# Mutating a minibinder against a Roseateles response regulator

The target is a response regulator transcription factor from an unclassified Roseateles, possibly just one domain of it.

Target sequence: MASVIVIDEDEPVRALLAEWLAAAGHDVVLAQRGASGGGTAVALVVIDLPRPRERGAALLAPLRVAWPGVRIVGLSTQLRASLPPGSPLLRELGLARLLAKPCTRAELLAAVDAALHPR

Starting binder: NDEEIDAEIKKEIEELEAELVELEAKVAAAEAEGDEEALEELRKKLEKLLRKIKKKYAEVEKIKFSDPKKMIIRKTYLKMLIQHTERRIRQLDN

Backbone model:
Amino acid sequence: MASVIVIDEDEPVRALLAEWLAAAGHDVVLAQRGASGGGTAVALVVIDLPRPRERGAALLAPLRVAWPGVRIVGLSTQLRASLPPGSPLLRELGLARLLAKPCTRAELLAAVDAALHPR
Amino acid sequence: NDEEIDAEIKKEIEELEAELVELEAKVAAAEAEGDEEALEELRKKLEKLLRKIKKKYAEVEKIKFSDPKKMIIRKTYLKMLIQHTERRIRQLDN
């Protein structure tokens, strides 16, 4: 069974997102300082990206080192609307989805399902 | 106890979110058809829903959980729904 990691500096939001994912049947793992992917398979990361165009590459690079090939769903308050699939920014950053924040539970779960099952 | 109260609040919030999702689907359909009368009716329904969500937020603030993290998480969910609904209404004002 593969795990989902949630990264968000806003502790109550992080807890809420984790609760939604766990209730949907995902194995949610809290990010730990210094933890490696060597002992845990990680299928997907949900991450807050406050400035995806300006800072997204820098924020995402450590994730790619820690979990090569991991699927990533971003959330950002900078967006007026979630990016449609196939948007150039998704390819440029290597994101499966990028959602406008705040998102609904339904939007998050649909994005995570789509990221895990791209067909 | 806290668990029963929290489960009831969580269910109520999820029902409000379900109303929002349903209205958003209707807005998308009305936008695709250019149905201005339907969009005005849906805007009014979104405003009514926003008032329901804000009322629930005020109710949750008065609940004394023994674990304050439960109140904070439920308020965060409602705040996210309030902000999301407000954004949708602003989009329809243009």
């Amino acid at each position: 069974m593969a795990s989902v990691i949630v990264i968000d500096e806003d502790e109550p939001v992080r807890a809420l997102l984790a609760e939604w994912l766990a209730a949907a049947g995902h194995d949610v793992v809290l990010a730990q300082r210094g933890a490696s992917g060597g002992g845990t398979a990680v299928a997907l990361v949900v991450i807050d990206l406050p400035r995806p165009r300006e800072r997204g590459a820098a924020l995402l690079a450590p994730l790619r080192v820690a979990w090569p090939g991991v699927r990533i769903v971003g959330l950002s308050t900078q967006l007026r609307a979630s990016l449609p699939p196939g948007s150039p920014l998704l390819r440029e950053l290597g994101l499966a989805r990028l959602l406008a924040k705040p998102c609904t539970r339904a939007e998050l779960l649909a994005a995570v399902d789509a990221a895990l099952h791209p067909r | 106890n806290d668990e029963e109260i929290d489960a009831e609040i969580k269910k109520e919030i999820e029902e409000l979110e379900a109303e929002l999702v349903e209205l958003e689907a209707k807005v998308a359909a009305a936008e695709a058809e250019g149905d201005e009368e339907a969009l005005e009716e849906l805007r009014k329904k979104l405003e009514k829903l926003l008032r329901k969500i804000k009322k629930k937020y005020a109710e949750v603030e008065k609940i004394k959980f023994s674990d304050p993290k439960k109140m904070i998480i439920r308020k965060t969910y409602l705040k996210m729904l309030i902000q999301h609904t407000e954004r949708r209404i602003r989009q329809l004002d243009n």

All structures and binding changes described here were computed, and none was measured in the lab.

## The binder's third and second helices

Tyrosine in place of Met80, on the binder's third helix, likely made it neither tighter nor looser. Methionine had packed against the target's Trp20 and Pro102, whereas the ring kept Pro102 and traded Trp20 for Val13 and Cys103. Elsewhere, the binder's Thr76 reached target Leu16 and its Lys10 lost a salt bridge to target Glu19. Gains and losses may have cancelled, and the parent sequence stayed as it was.

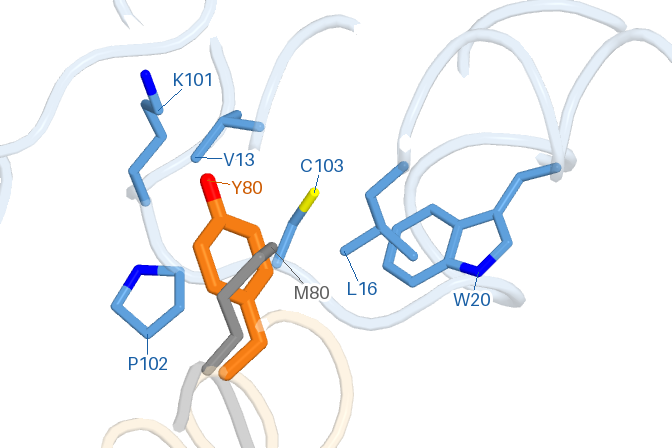
Tyrosine (orange) in place of Met80 (gray), with target residues in blue, including Val13, Trp20, Pro102 and Cys103. In every panel, a dashed line is a polar contact in that particular model; the text goes by what most predictions agree on, which may be fewer bonds.

With leucine introduced in place of Thr76, predicted affinity fell sharply. Threonine had rested on the target's Pro12 and Val13, and the variant could not be placed reliably on the target. That surface is nonpolar, so leucine's extra bulk seems the likelier problem.

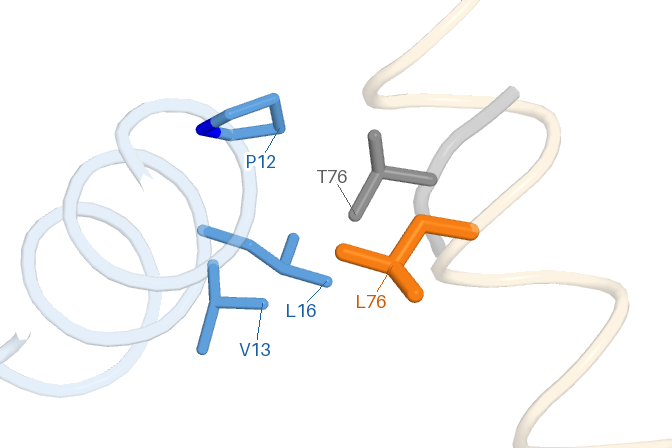
Leucine in place of Thr76, with target Pro12, Val13 and Leu16.

In comparison to the parent sequence, the variant carrying alanine in place of Lys62 showed a predicted gain in affinity. Neither residue at this second-helix position made lasting contact with the target, and the binder's Lys10 lost its salt bridge to target Glu19, so the contacts do not explain the gain. This variant became the parent sequence.

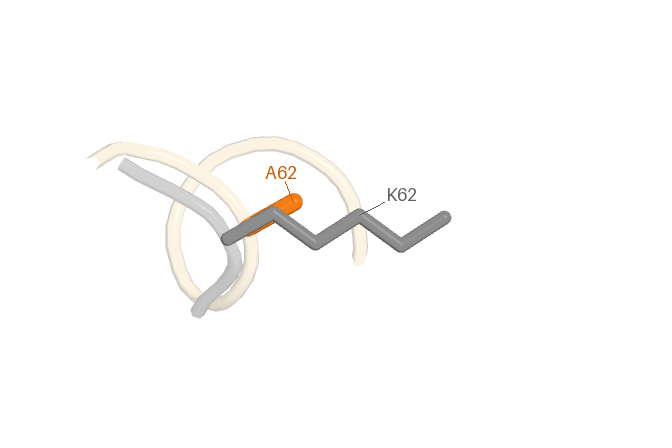
Alanine in place of Lys62, with no target residue near enough to draw.

## Facing the target's Pro102 loop and the helix after it

When aspartate went in place of Glu17, on the binder's first helix, predicted affinity dropped. Glutamate had packed on the target's Thr104 and Arg105, hydrogen-bonded to the backbone of Arg105 and Ala106, and formed a salt bridge with Arg105. Aspartate kept only the Arg105 backbone bond, and the binder's Met80 also came off target Trp20. The charge was the same, so the shorter reach was probably responsible.

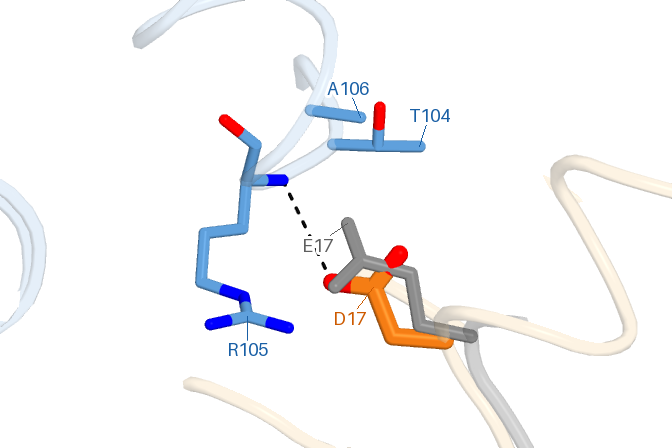
Aspartate in place of Glu17, with target Thr104, Arg105 and Ala106.

Introduced into the third helix, histidine in place of Arg87 gave a badly compromised affinity in the prediction. Arginine had hydrogen-bonded to the backbone of the target's Pro102, while histidine found no stable partner, presumably being too short. The binder's Gln91 also lost its bond to the backbone of target Arg80.

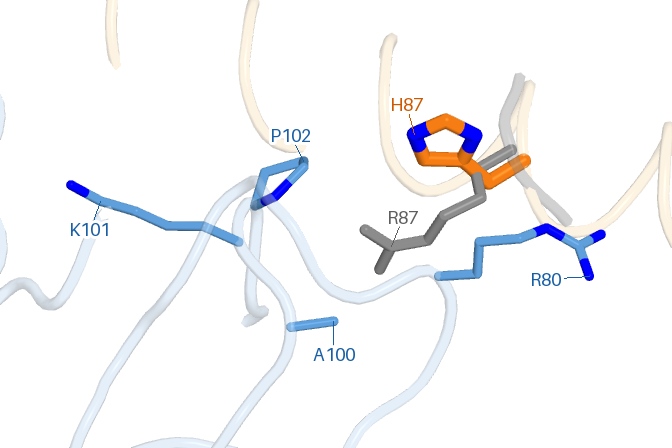
Histidine in place of Arg87, with target Arg80, Lys101 and Pro102.

Phenylalanine in place of His84 likely made the binder tighter than the parent sequence. Histidine had touched the target's Thr104 and hydrogen-bonded to the Pro102 backbone. Phenylalanine gave up that bond but packed on both residues, and a nonpolar ring against proline apparently more than compensated, even with the binder's Met80 leaving target Trp20. This mutation was carried forward.

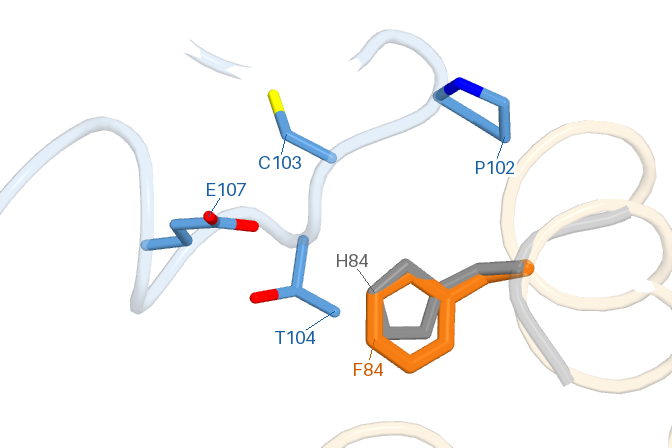
Phenylalanine in place of His84, with target Pro102, Cys103 and Thr104.

With glutamate in place of Arg87, the modelled affinity fell steeply. The new side chain formed a salt bridge with the target's Arg80, but an ionized carboxylate cannot donate a hydrogen bond to the Pro102 carbonyl. Together with the histidine variant, this suggested that the position needed a long donor.

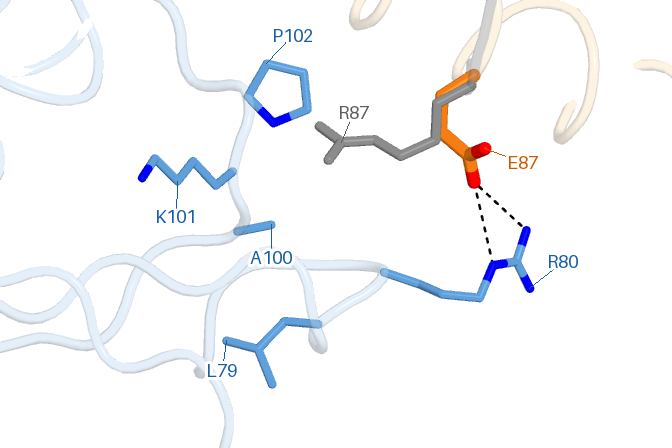
Glutamate in place of Arg87, with target Arg80, Lys101 and Pro102.

Against the parent sequence, the binder carrying arginine in place of Phe84 showed essentially no change in predicted affinity. Arginine gave up the ring's packing on target Pro102, but kept Thr104, bonded to the Pro102 backbone and formed a salt bridge with Glu107. The binder's Arg87 lost its own bond to Pro102, so one arginine may have stood in for the other. Phe84 stayed.

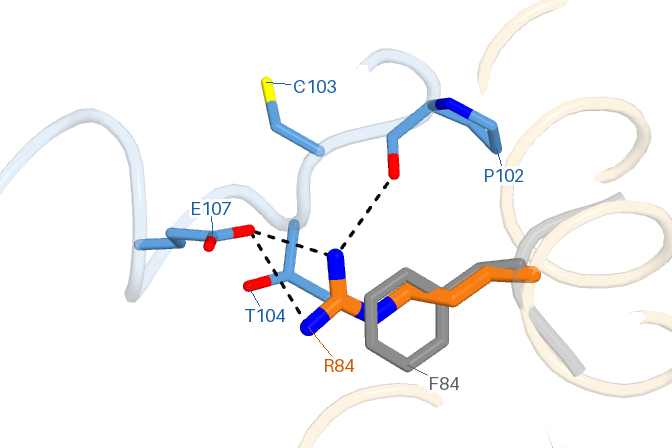
Arginine in place of Phe84, with target Pro102, Thr104 and Glu107.

When isoleucine was put in place of Glu17, predicted affinity held. The backbone bonds to the target's Arg105 and Ala106 disappeared, and the binder settled in a different orientation, with isoleucine against target Trp20 and Thr104. Nonpolar packing may have offset the lost bonds in that arrangement. The mutation was not kept.

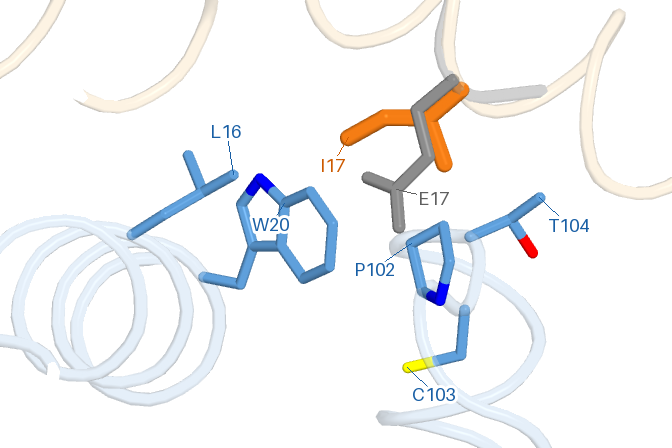
Isoleucine in place of Glu17, with the old binder laid onto the new pose and target Leu16, Trp20 and Thr104 shown.

Glutamine in place of Phe84 gave a severely reduced computed affinity. Where the ring had packed on the target's Pro102 and Thr104, glutamine only grazed the loop and Glu107, apparently offering neither a ring's surface nor arginine's reach and charge. The binder's Glu17 and Gln91 lost their bonds to the backbone of target Ala106 and Arg80, respectively, and its Glu24 came near the like-charged target Glu107.

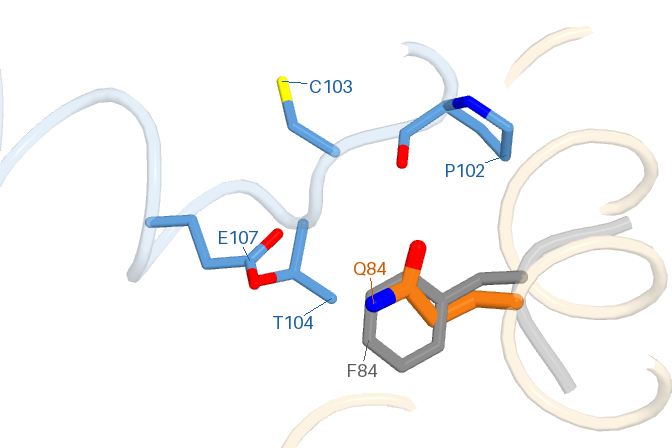
Glutamine in place of Phe84, with target Pro102, Cys103, Thr104 and Glu107.

## The binder's first helix

Asparagine in place of Val21 likely made the binder much looser. Both side chains only brushed the target's Thr104 and Ala106, but the binder's Glu17, one turn away, lost its packing on Thr104 and its bond to the Ala106 backbone. The harm may have been indirect, with a polar residue poorly suited to helices unsettling its neighbor.

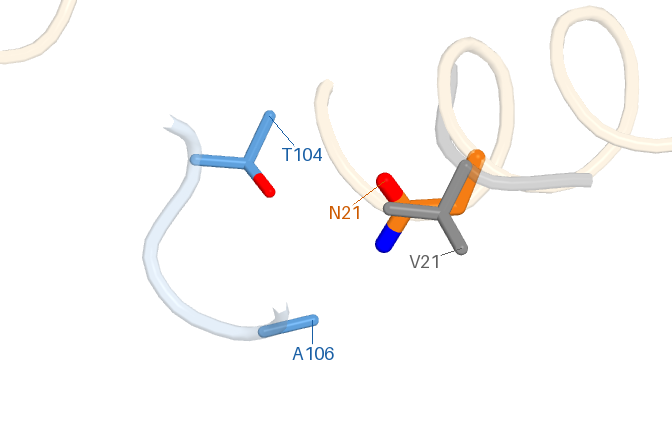
Asparagine in place of Val21, with target Thr104 and Ala106.

With asparagine introduced in place of Glu17, predicted affinity plunged. Glutamate had bonded to the backbone of the target's Arg105 and Ala106, whereas this variant had no dependable docked structure. Asparagine is as short as aspartate, lacks the charge that favors backbone NH groups, and is too polar to pack like isoleucine, which could explain why it fared worst of these.

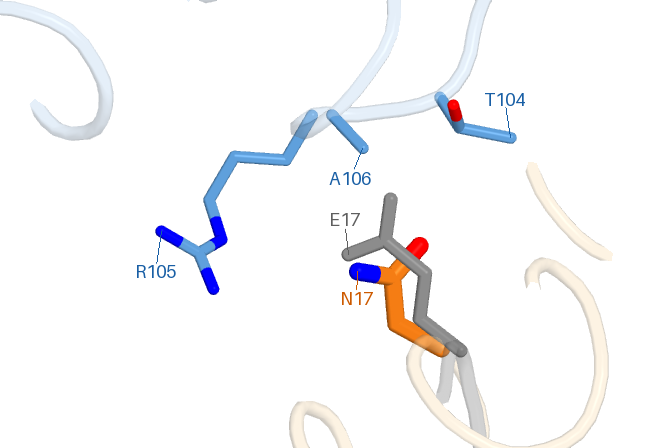
Asparagine in place of Glu17, with target Thr104, Arg105 and Ala106.

Compared with the parent sequence, the variant with alanine in place of Lys11 showed about the same predicted affinity. Neither side chain engaged the target consistently, so there was probably little to lose. Lys11 was retained.

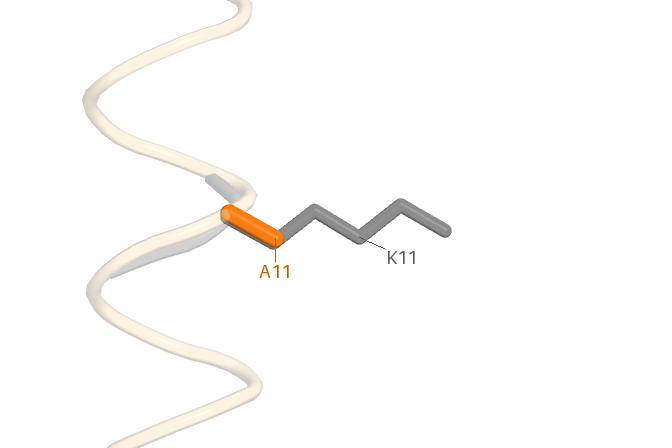
Alanine in place of Lys11, with no target residue near enough to draw.

## Along the binder's third helix

When isoleucine went in place of Arg74, the expected affinity held steady. Arginine's salt bridge to the target's Glu19 vanished and isoleucine made no lasting contact. However, the binder's Lys10 paired with Glu19 and its Ile73 packed against it, which may have covered the loss. The parent sequence kept Arg74.

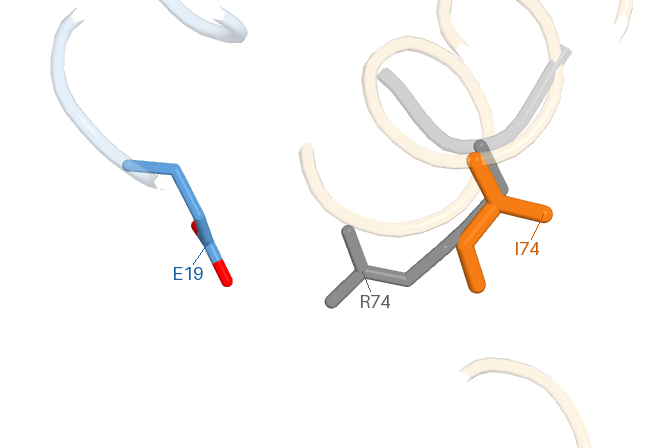
Isoleucine in place of Arg74, with target Glu19.

Introduced in place of Met80, phenylalanine gave an improved predicted affinity. In this parent sequence, methionine packed only on target Pro102, whereas the ring also reached Val13, Leu16, Trp20, Lys101 and Cys103, filling a largely nonpolar hollow between helix and loop. Tyrosine's hydroxyl may have prevented the same fit, although that variant came from an earlier parent sequence. Phe80 was carried forward.

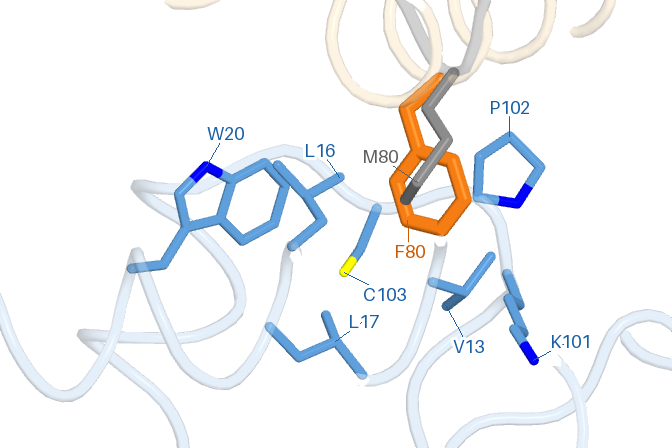
Phenylalanine in place of Met80, with target Val13, Leu16, Trp20, Lys101, Pro102 and Cys103.

Leucine in place of Gln83 likely left the binder neither tighter nor looser. Both residues packed on the target's Pro102, suggesting that this contact did not depend on the amide. Gln83 stayed.

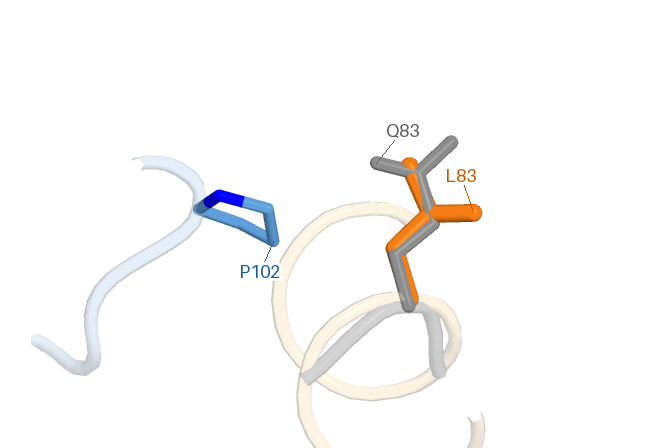
Leucine in place of Gln83, with target Pro102.

## What the target wants from a binder

The best design combined Ala62, Phe80 and Phe84. It had a confidently modelled interface and was predicted to bind far better than the starting binder.

Final sequence: NDEEIDAEIKKEIEELEAELVELEAKVAAAEAEGDEEALEELRKKLEKLLRKIKKKYAEVEAIKFSDPKKMIIRKTYLKFLIQFTERRIRQLDN

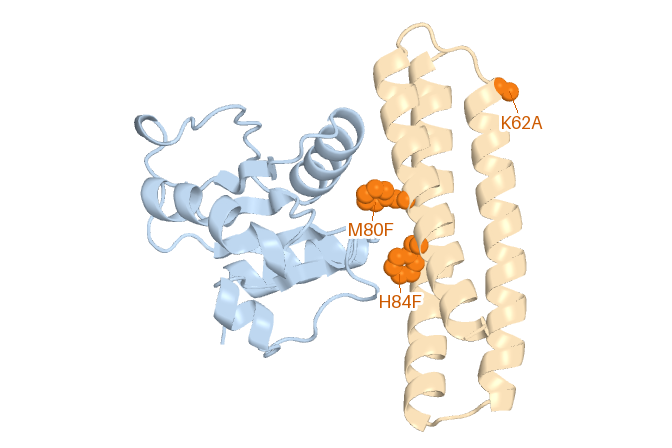
The final complex, with the target in pale blue, the binder in pale orange and the mutated side chains as orange spheres.

The predictions favored a third helix with Ile72, Ile73, Thr76 and Tyr77 covering the target's nonpolar patch from Pro12 to Trp20. Binder position 80 did best with phenylalanine, and position 84 with phenylalanine or arginine against the target's Pro102 loop. They also favored long polar side chains reaching the target's backbone: Arg87 to Pro102, and Glu17 to Arg105 and Ala106, though isoleucine at 17 did as well in another pose. Alanine at 62 helped for unclear reasons, while binder positions 11, 74 and 83 tolerated the mutations tried.

They argued against leucine at binder position 76, short polar residues at 17, asparagine at 21, glutamine at 84, and histidine or glutamate at 87, where even a new salt bridge did not make up for losing arginine.